# Interface changes in a minibinder against a YodL-like protein

The target was the YodL-like protein of Bacillus coahuilensis.

Target sequence: MWEKVAQKTFFEYELTLYQTEQFGDKKGYQLVHRDTILGSTHDFALEVLYKMLNVQDSIPADYKGRYVSTGDIVQIDEGRKGSTFYRLEVGGWNRINRIHLR

Starting binder sequence: MPEAFRPVLEPFVRFARKSGGNESFYRLMIEVLLDEFFDELREAILEEDPDIDEEELEEFLREAREEMRREFLRALEEVEEERQ

The predicted pose of the binder on its target:
């Protein structure tokens, strides 16, 4: 029982955060952070990253980006399953096509 | 360390060794992972034993969560010491 529950809870997601140079830009996305996050779903991993980079005590000392905000894009890599892209919009993270990562 | 924790603790240790996050990040992650794990465990127990005494179940889960938190924090300390 414990093992089955653990298999549903502990997926490794590699998240890459992209931000434009200025808030509101539609292009010029650059990688500002990459990390591995354990979680059960993409929504969970996205929430963890958001909290980490919006709570000052949790922000890594070498982080050079803005607080995570609308317009930011996250790539979630699951190895052989490939990548999924999300953009933070009003109301939360929405799945997008990678073509928007310009 | 209880053997029942091994399937939960080993993935965390492997993750912590690979990740470049700081202590505050890992502590945040531990709390969120424990909440999700114990919510799923509660559902699994109730599905297998629907007649279980809920008060006894909650006491068991509370105690197990606290013990697992201690093991996660101990594992994190070991990983941080290896990095120094």

Every structure and outcome below reflects a computed view of the interface, not a laboratory measurement.

## 1. Mutant L28I

The L28I mutant was predicted to associate with the target more readily than the starting design. In the binder's second helix, L28 had rested against target K51, whereas I28 also reached target V48 and M52. The branched isoleucine probably fitted this largely nonpolar helical surface more closely. The mutant became the parent, the best design so far and the basis for further changes.

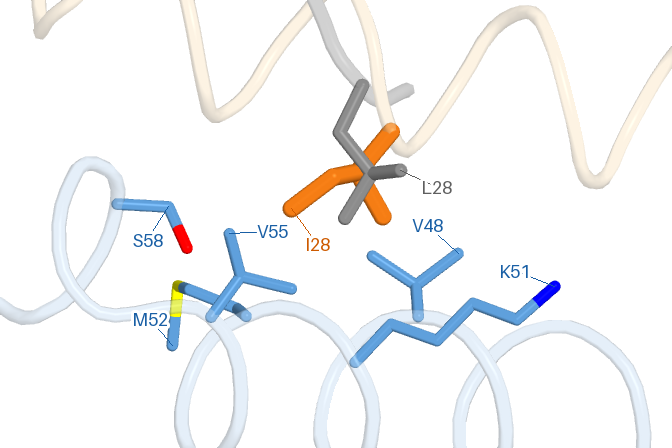
L28I, with the old side chain in gray, the new one in orange, and target V48, K51, M52, V55 and S58 in blue. The close-ups each come from a single predicted structure, whose polar contacts are dashed; the discussion ignores those that don't recur across predictions.

## 2. Mutant K18P/I28V/I45L

Relative to the parent, K18P, I28V and I45L made the design a far poorer predicted binder. No reliable binding arrangement emerged, so the new contacts could not be assessed. In the parent, K18 had formed a salt bridge with target E12, I28 had contacted target V48, K51 and M52, and I45 had met target M1. Proline removes the charge and may distort the first helix, while valine offers less packing surface, but their effects were not separated.

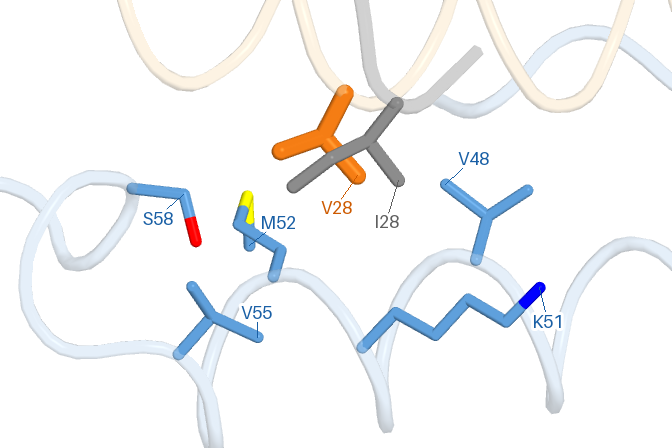
I28V shown with target V48, K51, M52, V55 and S58.

## 3. Mutant K18P/E40A/E48V

The expected effect of K18P, E40A and E48V on affinity was detrimental. P18 made no consistent target contact in place of the salt bridge to target E12. In the second helix, A40 gave up the salt bridge to target K8 and only grazed target V5 and T9, while V48 kept the contact with target M1. Loss of the charge pairs was a plausible cause, and the parent was retained.

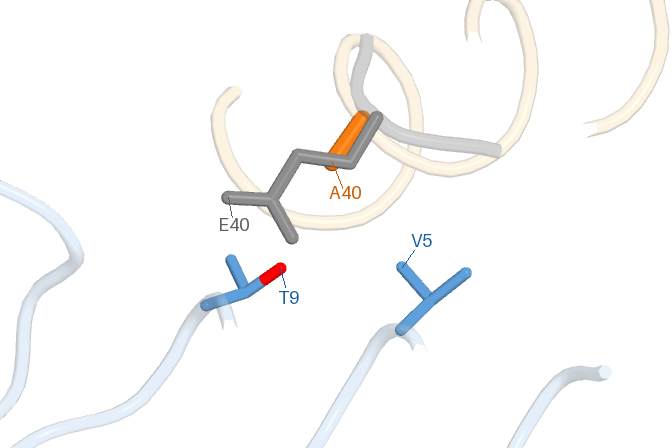
E40A near target V5 and T9, with the parent overlaid on the mutant's pose.

## 4. Mutant S19K/S24A/A64V

Next to the parent, the S19K/S24A/A64V mutant was predicted to bind the target far better. In the first helix, S19 had lacked a stable partner, whereas K19 formed a salt bridge with target D35 and a hydrogen bond to the backbone of target T36. A24 still lay against target S58, and V64, in the third helix, against target W2. The long, charged lysine offered the clearest explanation, although it was not tested alone. All three changes were carried forward.

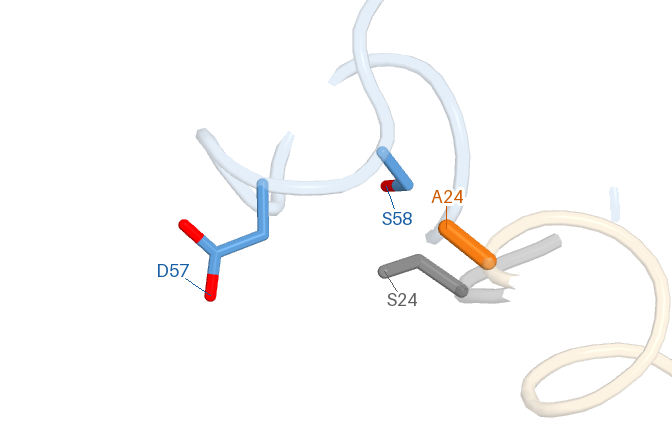
S24A beside target D57 and S58.

## 5. Mutant I45V

I45V produced essentially unaltered binding in the prediction. Both residues at this second-helix position contacted target M1, suggesting that isoleucine's extra carbon added little. The parent kept I45.

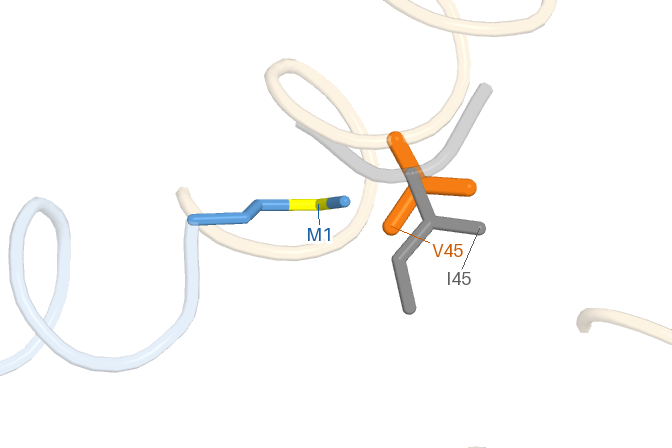
I45V beside target M1.

## 6. Mutant F25Q/M29L

The F25Q/M29L mutant was modelled as associating more readily than the parent. In the second helix, F25 had contacted target I37, V48 and M52; Q25 kept target M52 and reached target S58, hydrogen bonding to its backbone. L29 settled against target L38 and F44, which M29 had only brushed. Either the polar contact or the firmer hydrophobic packing could have accounted for the gain, and both changes entered the parent.

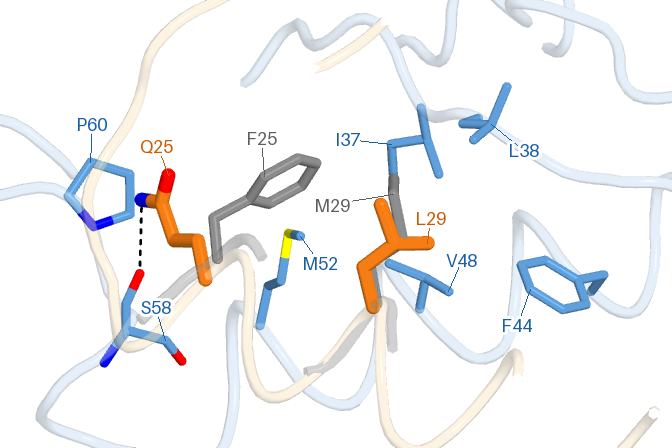
F25Q and M29L among target I37, L38, F44, V48, M52, S58 and P60.

## 7. Mutant L33I/E36N/A44V

Relative to the parent, L33I, E36N and A44V gave a roughly equivalent predicted binder. Along the second helix, I33 and N36 both stayed on target F44, but the former lost target F10 and the latter lost target K8 and a hydrogen bond to target S40. V44 met target M1 more fully than alanine had, and binder V8 and F37 gained target A6, possibly offsetting the losses. The changes were not adopted.

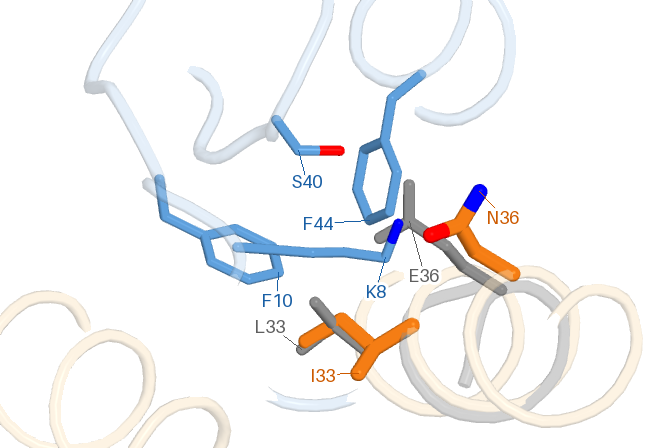
E36N and L33I with target K8, F10, S40 and F44.

## 8. Mutant F5Y

For F5Y, no appreciable effect on affinity was expected. Neither ring at this first-helix position engaged the target consistently, so the added hydroxyl apparently had little to act on. Binder M1 gained a contact with target W2, but the parent stood.

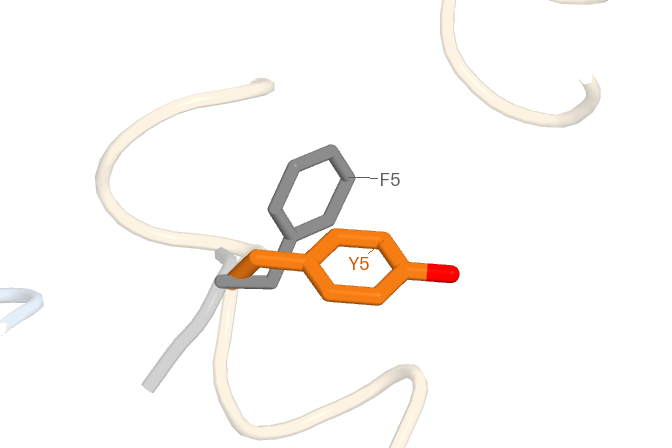
F5Y, with no target residue near enough to be drawn.

## 9. Mutant L33G/V64L

Next to the parent, the L33G/V64L mutant was predicted to bind worse. L33 had lain against target F10 and F44, whereas G33 scarcely reached the latter, and L64 lost valine's contact with target W2. Both changes thus reduced packing on aromatic residues, and glycine may also have loosened the second helix. Neither was kept.

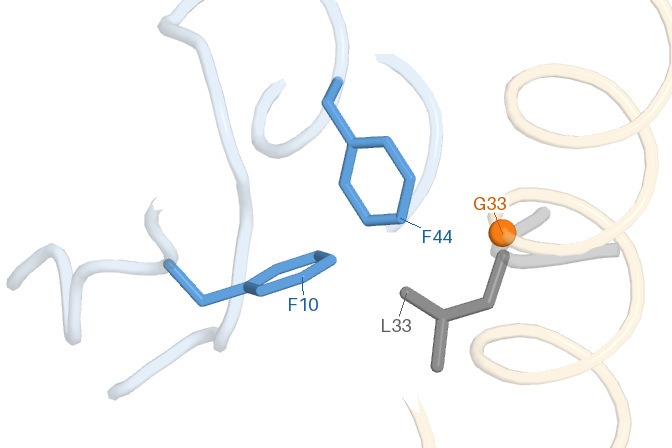
L33G beside target F10 and F44.

## 10. Mutant N22R/Q25M/L33W

Together, N22R, Q25M and L33W produced much weaker predicted binding. In a binder loop, N22 had only skimmed target D57; R22 formed a salt bridge with target D35 while binder K19 lost its own, suggesting competition for that carboxylate. M25 kept target M52 but lost the hydrogen bond to target S58. W33 retained target F10 and F44, though its bulk may have shifted the fit. No single cause was isolated, and the parent remained.

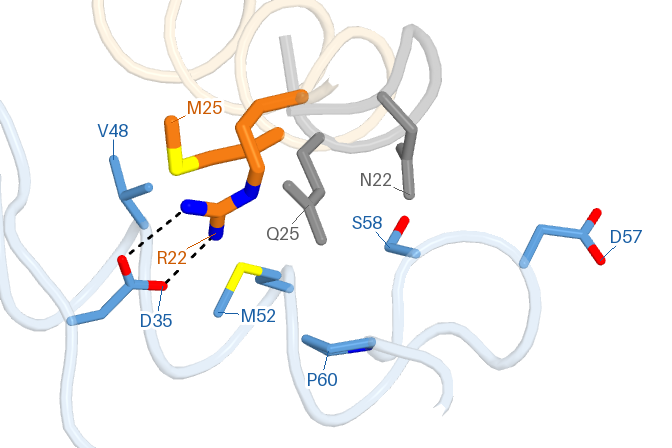
Q25M and N22R with target D35, V48, M52, D57, S58 and P60.

## 11. Mutant A24R

The A24R mutant was predicted to associate less readily than the parent. Like alanine, R24 lay against target D57 and S58, but it formed no salt bridge with the aspartate. Binder I28 lost target V55, while binder F37 gained target A6. A long side chain near the start of the second helix may have hindered close approach.

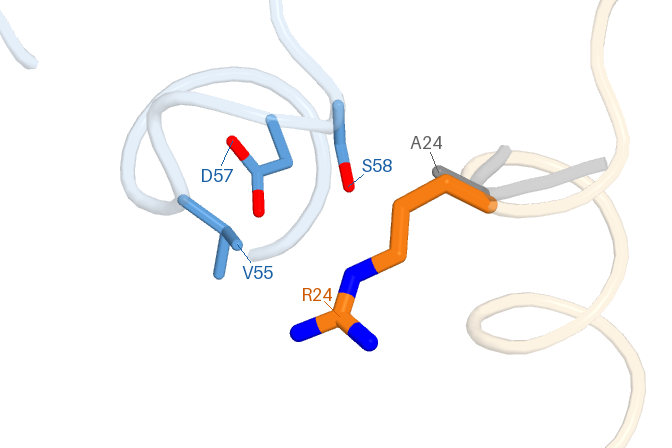
A24R beside target V55, D57 and S58.

## 12. Mutant L33I/E36N

Relative to the parent, L33I and E36N left the design about equivalent in computed binding. As in mutant 7, both positions kept target F44 while contacts with target F10, K8 and S40 disappeared. Binder V8 and F37 again gained target A6, and binder E48 reached target M1. The matching outcome suggested that A44V had mattered little. The parent was unchanged.

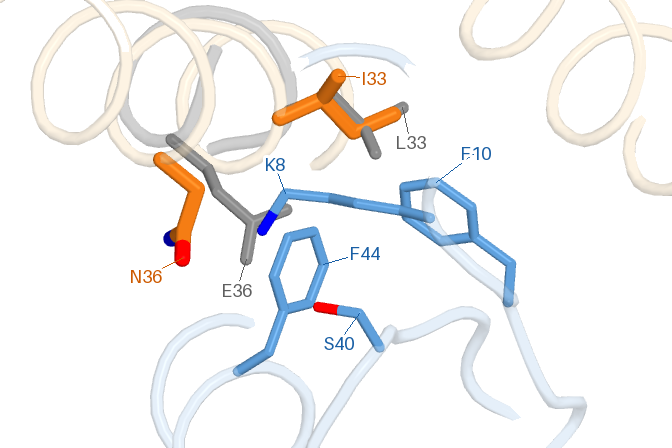
The E36N and L33I pair near target K8, F10, S40 and F44.

## 13. Mutant A24H/I28H

The expected effect of A24H and I28H on affinity was strongly detrimental. The mutant could not be placed on the target with confidence, leaving no new contacts to explain the result. In the parent, A24 had sat against target D57 and S58, and I28 against target K51, M52 and V55. Polar rings were plausibly too large for the first site and ill suited to the nonpolar second.

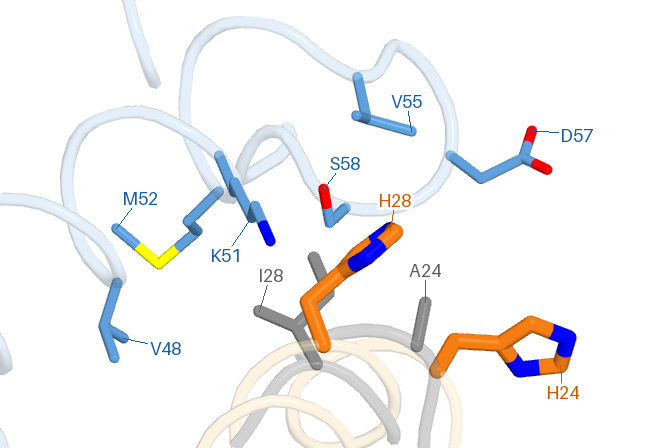
I28H and A24H shown with target V48, K51, M52, V55, D57 and S58.

## 14. Mutant F12T/I28V/E48M

Next to the parent, the F12T/I28V/E48M mutant was predicted to bind far worse. V28 kept target K51 and M52 but exchanged target V55 for V48. Binder M48 contacted target M1 instead of forming a salt bridge with target K4. Binder position 12 made only marginal contact with target L38 before and after, although removing its ring might have disturbed the binder's own packing. The contacts did not single out a cause for so large a decline.

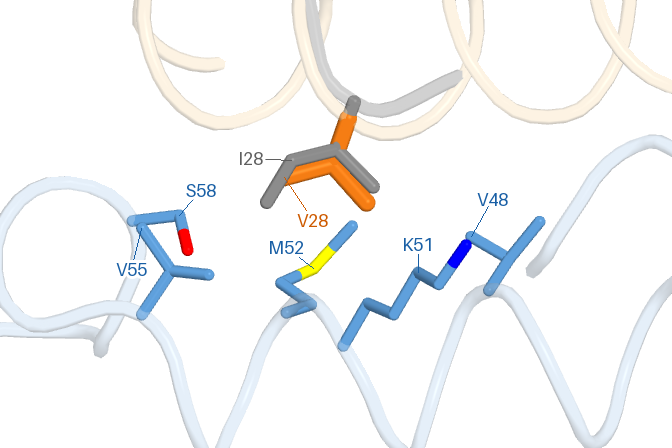
I28V near target V48, K51, M52, V55 and S58.

## 15. Mutant E36N

E36N alone produced weaker predicted binding. N36 stayed on target F44 and hydrogen bonded to target K8, but lost glutamate's hydrogen bond to target S40 and its negative charge near that lysine. Those losses may have been responsible, yet the same change had been tolerated alongside L33I. Its cost therefore appeared to depend on the neighbouring residue, in a way the contacts did not fully explain.

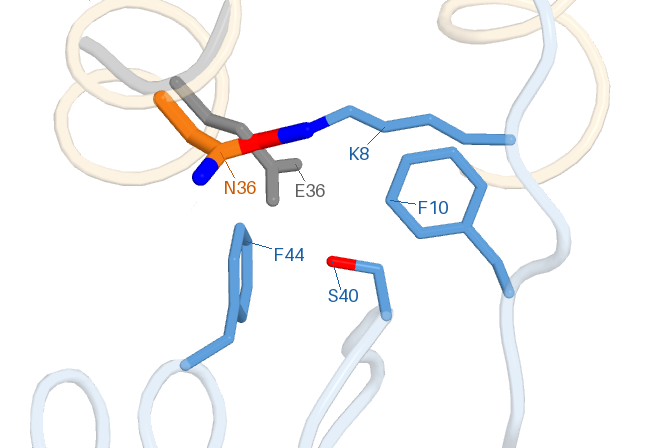
E36N with target K8, F10, S40 and F44.

## 16. Mutant L29I/E36D

The L29I/E36D mutant was modelled as associating less readily than the parent. I29 contacted target M52 instead of target L38 and F44. D36 kept target F44 and formed a salt bridge with target K8, but lost the hydrogen bond to target S40, probably because it was shorter. The new charge pair apparently did not make up for the losses, and neither change was kept.

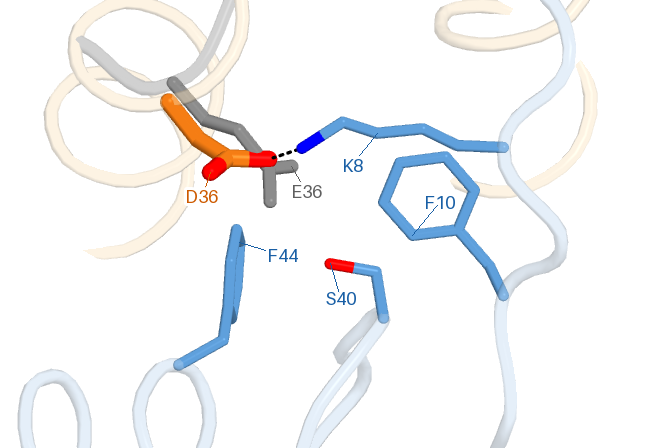
E36D with target K8, F10, S40 and F44.

## 17. Mutant F15N

Relative to the parent, F15N made the design a far poorer predicted binder. From the first helix, F15 had covered the target strand residues E12, T36, I37 and L38. N15 hydrogen bonded to the backbone of target T36 but kept its packing only with target L38. Binder A4, K19 and I28 also lost target W2, T36 and M52, respectively. Despite new contacts from binder P7 and N22, a small amide seemed unable to replace the broad aromatic surface.

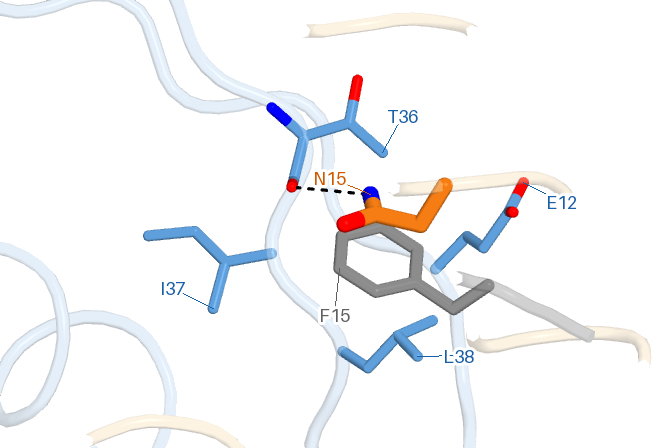
F15N against target E12, T36, I37 and L38.

## 18. Mutant V64I

For V64I, essentially no effect on affinity was expected. Isoleucine preserved valine's contact with target W2, which leucine had lost in mutant 9, suggesting that either beta-branched side chain suited this third-helix position. The parent kept V64.

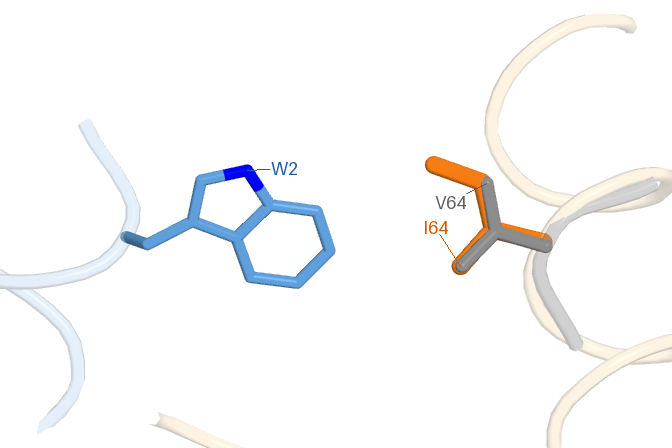
V64I beside target W2.

## 19. Mutant A24Y

Next to the parent, the A24Y mutant was predicted to bind worse. Y24 contacted target D57 and S58 just as alanine had, so the contacts alone did not explain the decline. Taken with the arginine and histidine mutants, the result suggested that this site had little room for a large side chain.

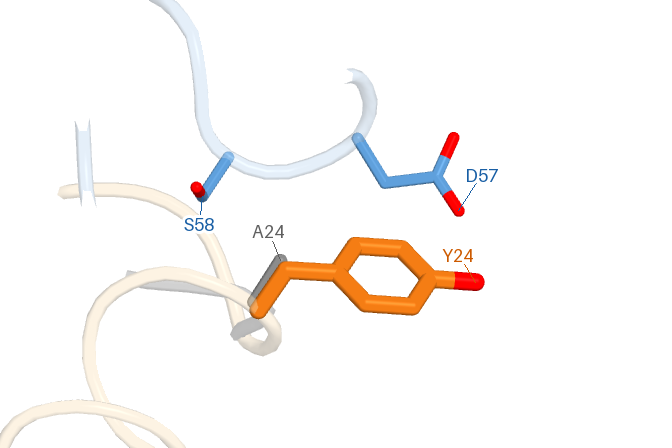
A24Y beside target D57 and S58.

## The best design and what the target favored

The best design was mutant 6, which carried S19K, S24A, F25Q, L28I, M29L and A64V. It was predicted to bind far better than the starting design, and its interface was modelled with confidence.

Final binder sequence: MPEAFRPVLEPFVRFARKKGGNEAQYRILIEVLLDEFFDELREAILEEDPDIDEEELEEFLREVREEMRREFLRALEEVEEERQ

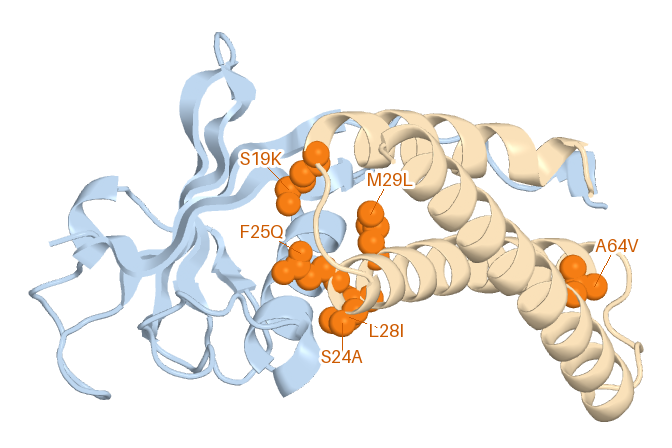
The final complex, with the target in pale blue, the binder in pale orange and the side chains that differ from the start as orange spheres.

On the binder's first helix, the predictions favored a broad hydrophobic ring at position 15, lying across the target strands; its replacement was the most damaging single change. They also favored nearby lysines, K18 for target E12 and K19 for target D35, although that evidence came from combined changes.

On the second helix, the predictions favored a small residue at 24, isoleucine at 28 against target K51, M52 and V55, and the pairing of a hydrogen-bonding Q25 with L29 on target L38 and F44. Position 33 was best served by a medium aliphatic side chain. Glutamate was preferred at 36, where it reached target S40, and binder E40 and E48 complemented target K8 and K4. On the third helix, valine or isoleucine at 64 covered target W2. Conservative changes at binder positions 5 and 45 made little difference.

The predictions disfavored bulk at binder position 24, a small polar residue at 15, and shorter side chains at 36, except for asparagine alongside I33. With less certainty about individual causes, they also disfavored proline at 18, valine or histidine at 28, glycine or tryptophan at 33, and an arginine at 22 that could compete with binder K19. Overall, they favored new polar contacts that left the key hydrophobic packing and existing charge pairs in place.